# Fitting a nanobody to the charged helices of a HEPN domain

A helical surface crowded with glutamate, lysine and arginine is an awkward thing to grip. Water already solvates these side chains well, so a binder that covers them has to offer opposite charges, hydrogen bonds or close packing in return. Our target, a bacterial HEPN domain-containing protein, presents such a surface, with a few leucines among the charges.

Target sequence: MSFLTHCERGRSCMSDLDHARQMLAIARRDLKALGGMLDTDIFAYEIFGFHAQQAVEKTLKAWIAALGGSYGFTHDLGLLLDTLKNLGVDCSRFSDLPDLTIFAVHFRYDDAGDDCGFPEREEVLEKVAELVTHIEQILS

The binder is a nanobody of 113 residues that starts as: EVQLVESGGGVVQPGGSLRLSCVASRIGYILYAMAWYRQTPGNQRDWLATITRKGRTTYADSVKGRFTVSRDNAKNTVYLQMNSLRPEDTALYYCRDEINDYWGQGTLVTVSS

A model of the two together, with the target as the first chain:
Amino acid sequence: MSFLTHCERGRSCMSDLDHARQMLAIARRDLKALGGMLDTDIFAYEIFGFHAQQAVEKTLKAWIAALGGSYGFTHDLGLLLDTLKNLGVDCSRFSDLPDLTIFAVHFRYDDAGDDCGFPEREEVLEKVAELVTHIEQILS
Amino acid sequence: EVQLVESGGGVVQPGGSLRLSCVASRIGYILYAMAWYRQTPGNQRDWLATITRKGRTTYADSVKGRFTVSRDNAKNTVYLQMNSLRPEDTALYYCRDEINDYWGQGTLVTVSS
């Protein structure tokens, strides 16, 4: 019986803890997949970056939902962090994550070198893990 | 298959210290972001501390100032130094690979007079 998932007015019904935990579980799966994308000869940085952006997006949306907030259909990680700030959360430790937004809204084949100008994949991976784990603790 | 192996648990008096270690069962397995958790009977696992591969650390308020997470990348080992132990620190202590979601079997710490 999925009474709670049949919302009369859409997104406002998606603020419960069960919805947040469901999105977080999906984000955990994306994070685990990122751990398999560290080989620069196999995966273009843009592919790694896209999946990193997806993990962060789902996690931030889970966090907003857990706090009773609302979010639109957006890939903009900065907007999601601003929403969290407006809900009273200190997100300063995650302030570098919005740079990943470009991978969800723009894709390029013409970059020189696979990782030119982007952070090291391991550094991104560990920051995403830090975020996912933080929200797991909030929702436990 | 990879298993994390904790060690260093035991019985200690209040105010005492213990150092826990965590290694992967497979030689050559790389430990990235690693965390320590603890669990008392009937409760969820509580997060205590996280350390990245480059050594950046974060702590739960309940243990900040008493517990220190560290790592030795040459030995591929993560440690938890526990000082000023209290009876409420009695728990099963786990390390976790936060990226691959692997857990150890835990090491028991008992703080009693």

Every structure and binding outcome here is computed, and none is measured. Residues are numbered sequentially along each chain, without an antibody numbering scheme. Each candidate adds script-chosen mutations to the baseline, meaning the best design so far.

In the starting model, the binder's CDR1 and CDR2 loops gather around target E122 and E126, while CDR3 reaches target R28, L125, T133 and E136.

## 1. R53N and R96S

The predicted effect of R53N with R96S on binding is detrimental. In the baseline, CDR2's R53 forms a salt bridge with target E122, and CDR3's R96 forms one with target E136. The variant cannot be placed reliably on the target. Losing those charge pairs is a plausible cause, though neither mutation can be singled out.

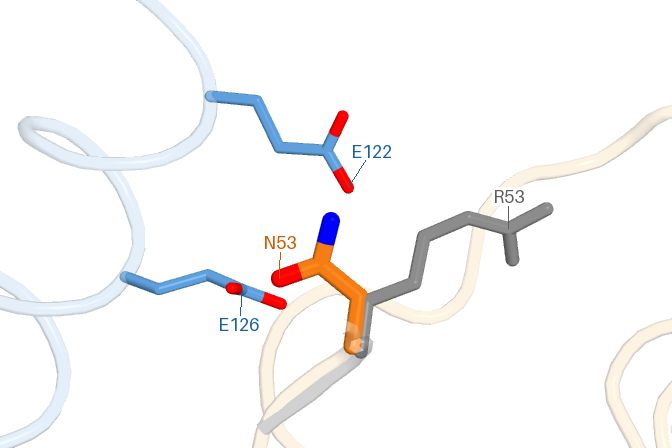
R53N laid onto the baseline pose near target E122 and E126, with the old side chain gray, the new one orange and target residues blue. Only one of the repeated predictions is pictured each time, with dashes for its possible hydrogen bonds; the text follows the consensus of the predictions, so the two can differ.

## 2. N100D

Given N100D, the variant is expected to roughly equal the baseline in binding the target. This CDR3 asparagine only grazes target K32, and the aspartate does the same despite its complementary charge. Framework Q44 gains a contact with target S140, but the baseline stays unchanged.

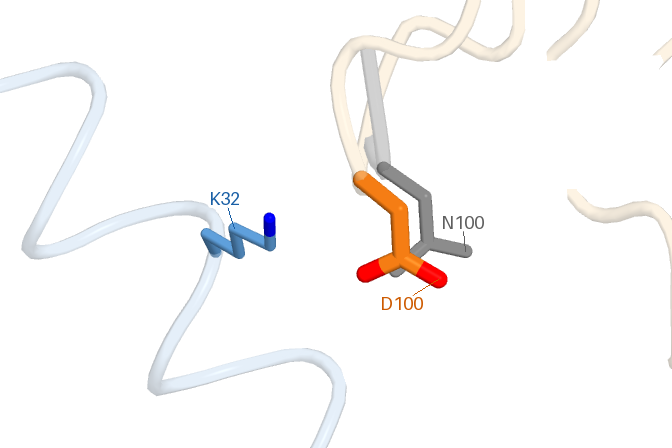
N100D beside target K32.

## 3. Y32W

According to the prediction, Y32W makes the binder worse at holding the target. The CDR1 tyrosine rests against target L38, E122 and E126. Tryptophan yields no dependable pose, perhaps because its larger ring fits that spot less well.

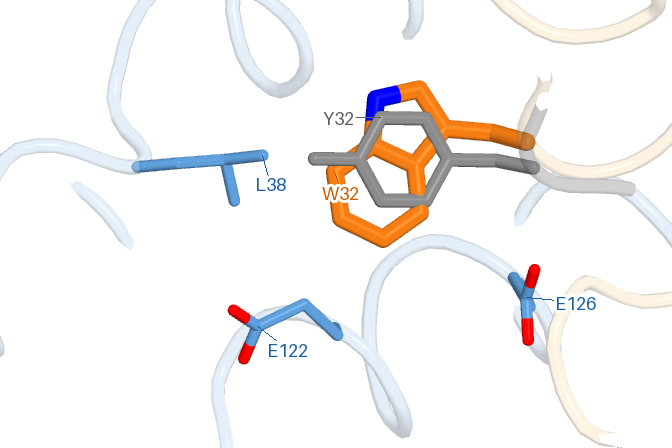
Y32W with target L38, E122 and E126.

## 4. E98K

E98K in the binder: likely a far poorer binder than the baseline, as modelled. E98 in CDR3 has a backbone hydrogen bond with target R28, and both touches and hydrogen-bonds to target T133. The lysine variant's placement is uncertain. A long, positive side chain may be unwelcome so near target R28.

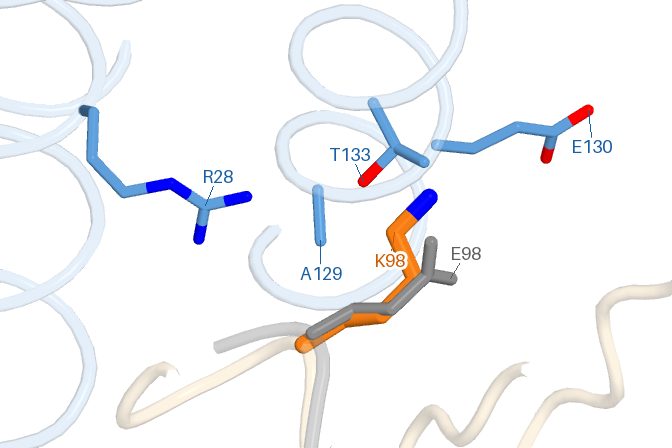
E98K laid onto the baseline pose, with target R28, A129, E130 and T133.

## 5. I99H

The computed effect of I99H on binding is strongly detrimental. CDR3's I99 lies against target L125, a hydrophobic foothold on this polar surface. No trustworthy pose emerges with histidine, whose flat, polar ring is probably a poor partner for that leucine.

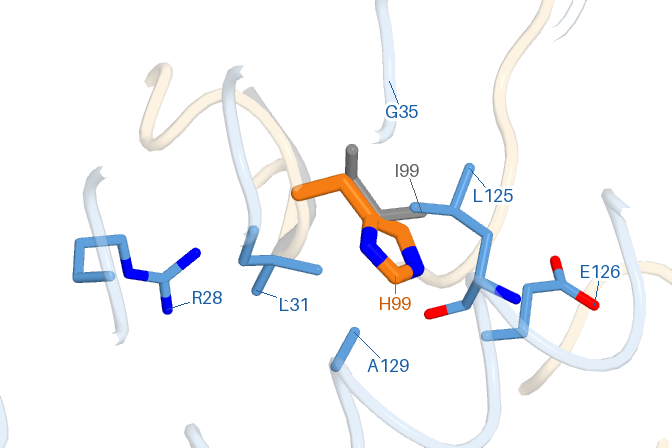
I99H laid onto the baseline pose, near target L31, L125 and A129.

## 6. T52I

Given T52I, the variant is expected to fall far short of the baseline in binding the target. T52 in CDR2 sits against target E126, which also makes backbone hydrogen bonds with binder A33 and R53. The new contacts are unresolved, but a larger, nonpolar side chain could crowd this arrangement.

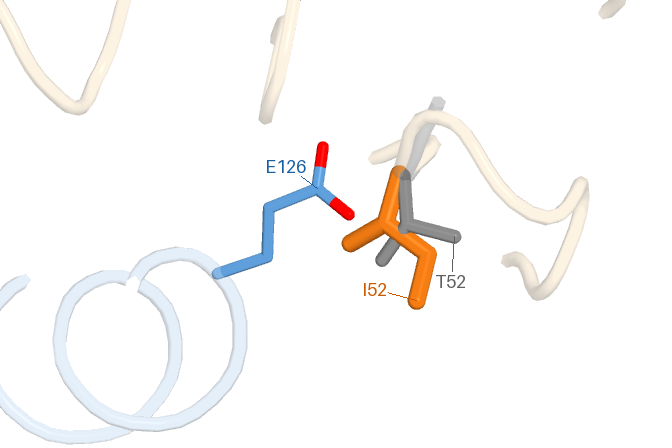
T52I laid onto the baseline pose beside target E126.

## 7. D101Y

According to the prediction, D101Y weakens the binder's hold on the target. CDR3's D101 only brushes target R28, and the tyrosine variant has no reliable placement. So slight a contact does not explain the loss.

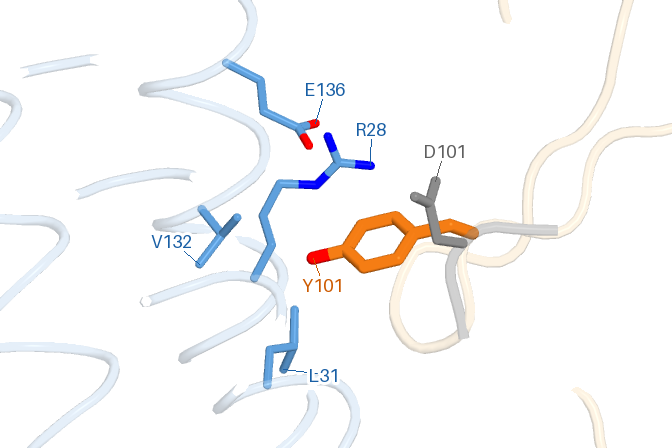
D101Y with target R28, L31, V132 and E136.

## 8. E98S

E98S in the binder: a predicted improvement on the baseline. Serine keeps the backbone hydrogen bond with target R28 while giving up glutamate's hydrogen bond and packing with target T133. Lost contacts alone do not explain a gain, but a small, neutral residue may cost less to pull out of water than a charged one. This candidate becomes the baseline.

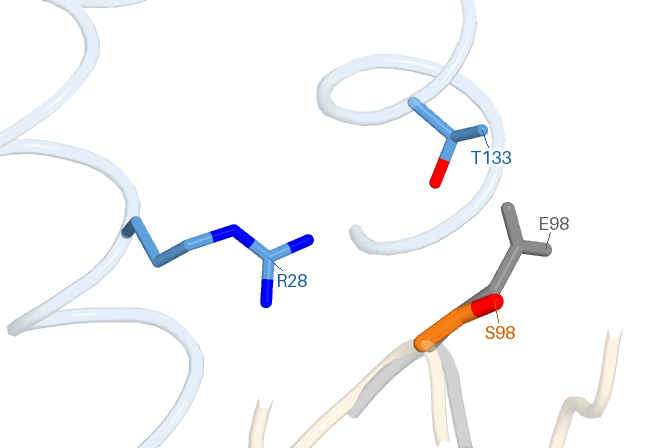
E98S with target R28 and T133.

## 9. S98L and D101G

The modelled effect of S98L with D101G on binding is favorable. Leucine retains the backbone hydrogen bond with target R28 and restores packing against target T133, now without a charge. Binder D101 leans on target R28 in the baseline, whereas glycine hardly reaches it.

Nonpolar contact with the threonine may help, as may glycine's backbone freedom, but their contributions cannot be separated. Both mutations carry forward into the new baseline.

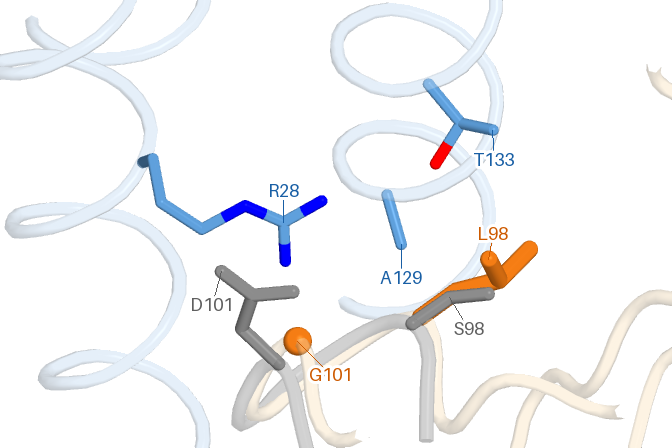
S98L and D101G with target R28, A129 and T133.

## 10. R53Y and N100Y

Given R53Y and N100Y, the variant is expected to bind far less well than the baseline. In CDR2, Y53 keeps the backbone hydrogen bond with target E126 but loses arginine's packing against target E122. In CDR3, Y100 preserves contact with target K32 and adds packing against target G35, plus a hydrogen bond to its backbone. Extra contacts on one loop evidently do not guarantee a better design.

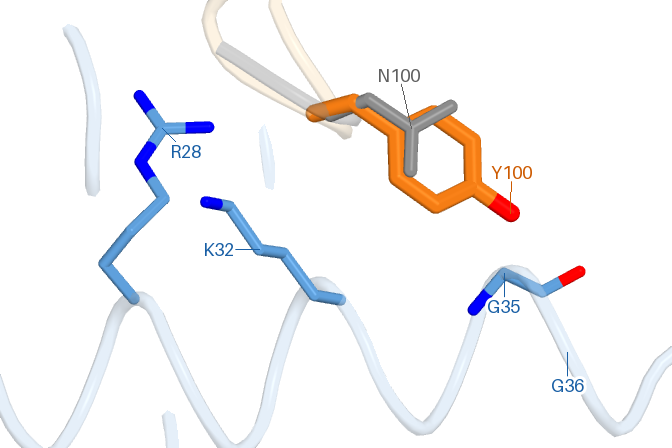
N100Y with target R28, K32, G35 and G36.

## 11. K54I and L98Y

According to the prediction, K54I with L98Y makes the binder much worse at holding the target. CDR2's K54 forms salt bridges with target E120 and E123, which isoleucine cannot do. Tyrosine may also be too bulky where binder L98 meets target T133. The variant's pose is uncertain, and either mutation could be responsible.

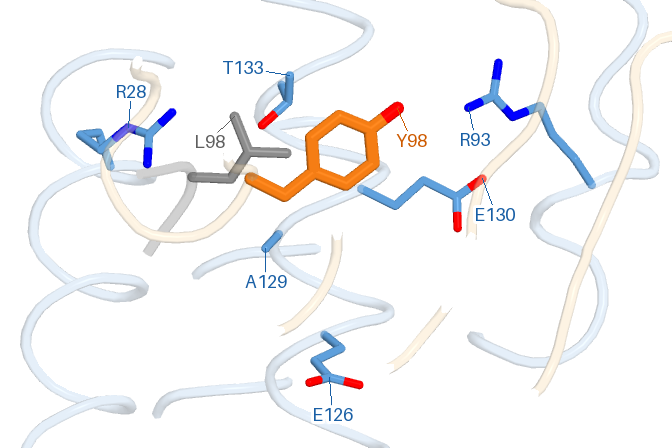
L98Y with target residues including R28, A129, E130 and T133.

## 12. R53Y

R53Y alone in the binder: predicted to be a far poorer binder than the baseline. Arginine's contacts with target E122 and E126 give way to a complex with no well-defined arrangement. This mutation could thus account for candidate 10 without N100Y. A flexible, positive side chain probably suits these glutamates better than a neutral ring.

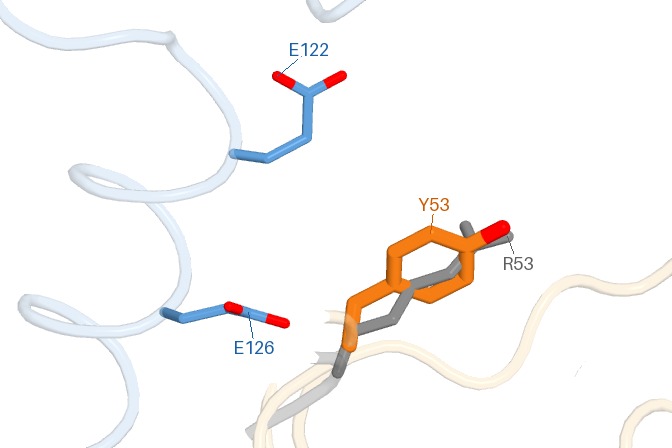
R53Y with target E122 and E126.

## 13. R96I and N100D

The predicted effect of R96I with N100D on binding is detrimental. Isoleucine removes a positive charge from beside target R28, but also forfeits the salt bridge to target E136 and only skims target T133. Binder N100 packs against target K32, while D100 makes only glancing contact with K32 and R28.

Other contacts shift too. Binder Y37, R45 and W47 gain interactions with target H134, Q137 and R93, respectively, while binder Y32, A33 and K54 lose packing with target L38, a backbone hydrogen bond with E126 and a salt bridge with E123. The losses appear to outweigh the gains.

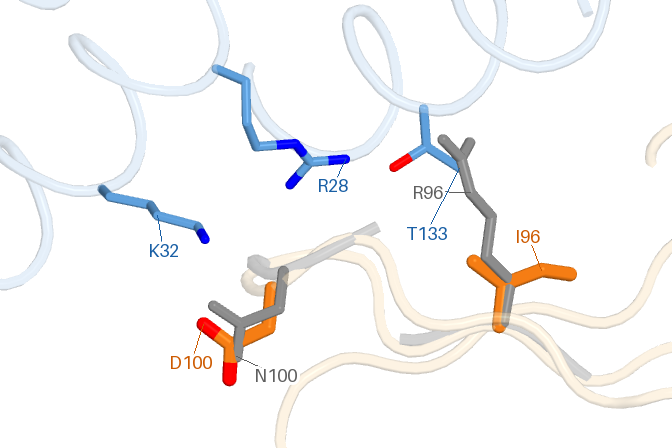
R96I and N100D with target R28, K32 and T133, the old binder laid onto the new pose.

## 14. R56K

Given R56K, the variant is expected to fall short of the baseline in binding the target. R56 in CDR2 forms a salt bridge with target E130 while sitting near the like charge of target K127. Lysine keeps that unfavorable neighbor and loses the bridge. Charge alone seems insufficient here, and arginine's reach and broad guanidinium group probably matter.

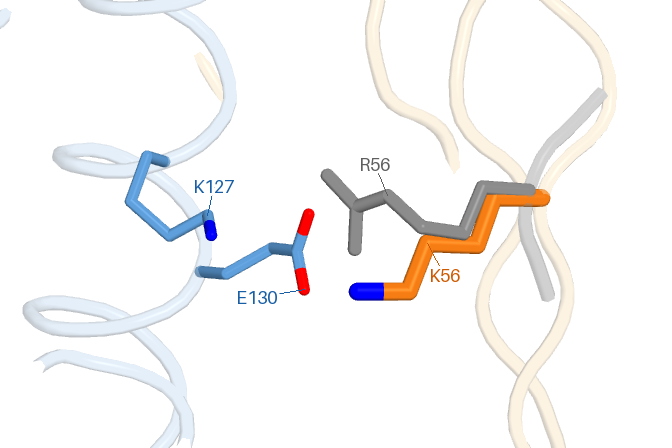
R56K with target K127 and E130.

## 15. Y32N

According to the prediction, Y32N leaves the binder much worse at holding the target. Asparagine is probably too small to span target L38, E122 and E126 as the CDR1 tyrosine does, and no convincing pose results. Together with Y32W, this suggests a position sensitive to size and shape.

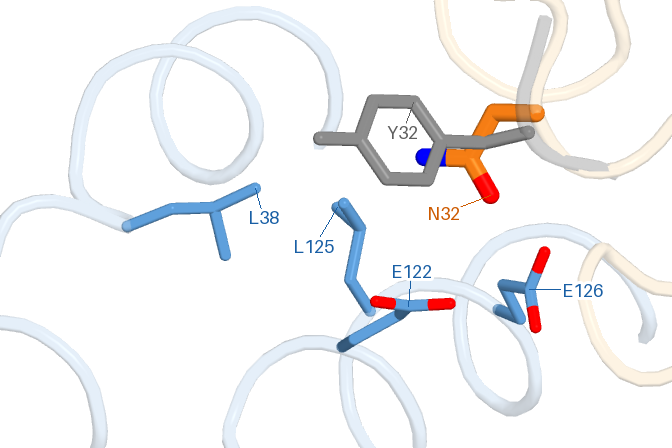
Y32N laid onto the baseline pose, with target L38, E122, L125 and E126.

## 16. L98M and I99L

L98M and I99L in the binder: a much weaker predicted grip than the baseline's. The original CDR3 residues rest on target T133 and L125, respectively, and both make backbone hydrogen bonds with target R28. Their replacements remain hydrophobic, yet the variant cannot be positioned with confidence. Shape presumably matters at one or both positions.

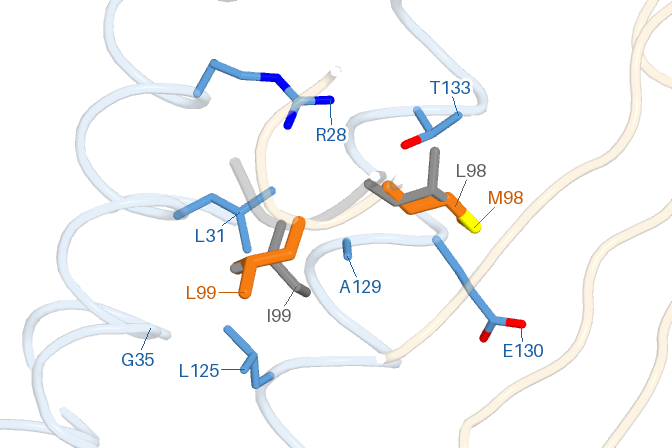
L98M and I99L with target residues including R28, L31, L125 and T133.

## 17. A33M and G101L

The computed effect of A33M with G101L on binding is strongly detrimental. In CDR1, methionine extends alanine's packing from target E126 to A129 and E130, but loses the backbone hydrogen bond with E126. In CDR3, L101 settles against target R28, while binder L98 and I99 lose their backbone hydrogen bonds with that arginine. Added bulk at either site may push the loops out of position.

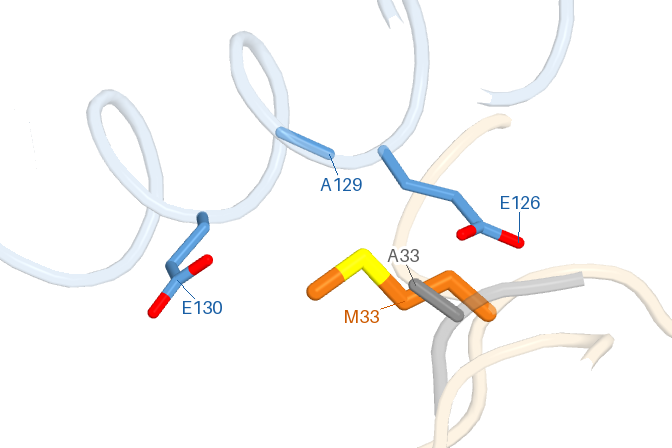
A33M with target E126, A129 and E130.

## What this target wants from a binder

The best design is candidate 9, which differs from the start by E98L and D101G. It is predicted to bind far better than the starting nanobody, with moderate confidence in the modelled interface.

Final sequence: EVQLVESGGGVVQPGGSLRLSCVASRIGYILYAMAWYRQTPGNQRDWLATITRKGRTTYADSVKGRFTVSRDNAKNTVYLQMNSLRPEDTALYYCRDLINGYWGQGTLVTVSS

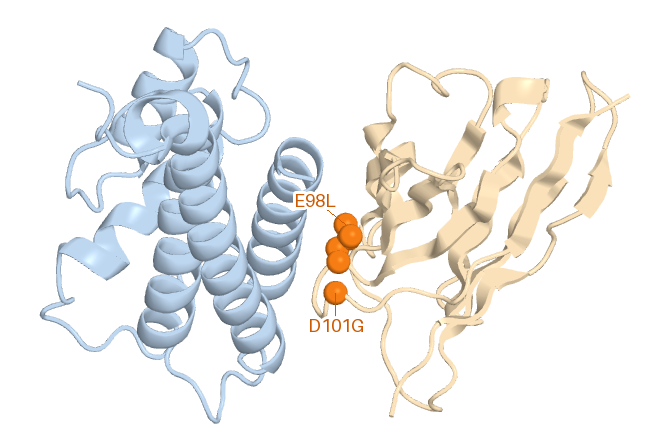
The final complex, with the target pale blue, the binder pale orange and the side chains that differ from the start as orange spheres.

The predictions favor positive side chains facing the target's glutamates: binder R53 at E122, K54 at E120 and E123, R56 at E130 and R96 at E136. Single mutations support arginine at 53 and 56, while the evidence for K54 and R96 comes from paired changes. Around target E126, they favor tyrosine at binder position 32 and small residues at 33 and 52, with the backbone hydrogen bonds intact. Framework Q44, R45 and W47 add contacts at target Q137 and S140, though no candidate varies them.

In CDR3, the favored combination is leucine at 98 against target T133, isoleucine at 99 against target L125 and glycine at 101, with backbone hydrogen bonds from 98 and 99 to target R28. The predictions argue against lysine at 98, histidine at 99, stripping away the glutamates' positive partners, and adding bulk that gains packing at the expense of backbone hydrogen bonds.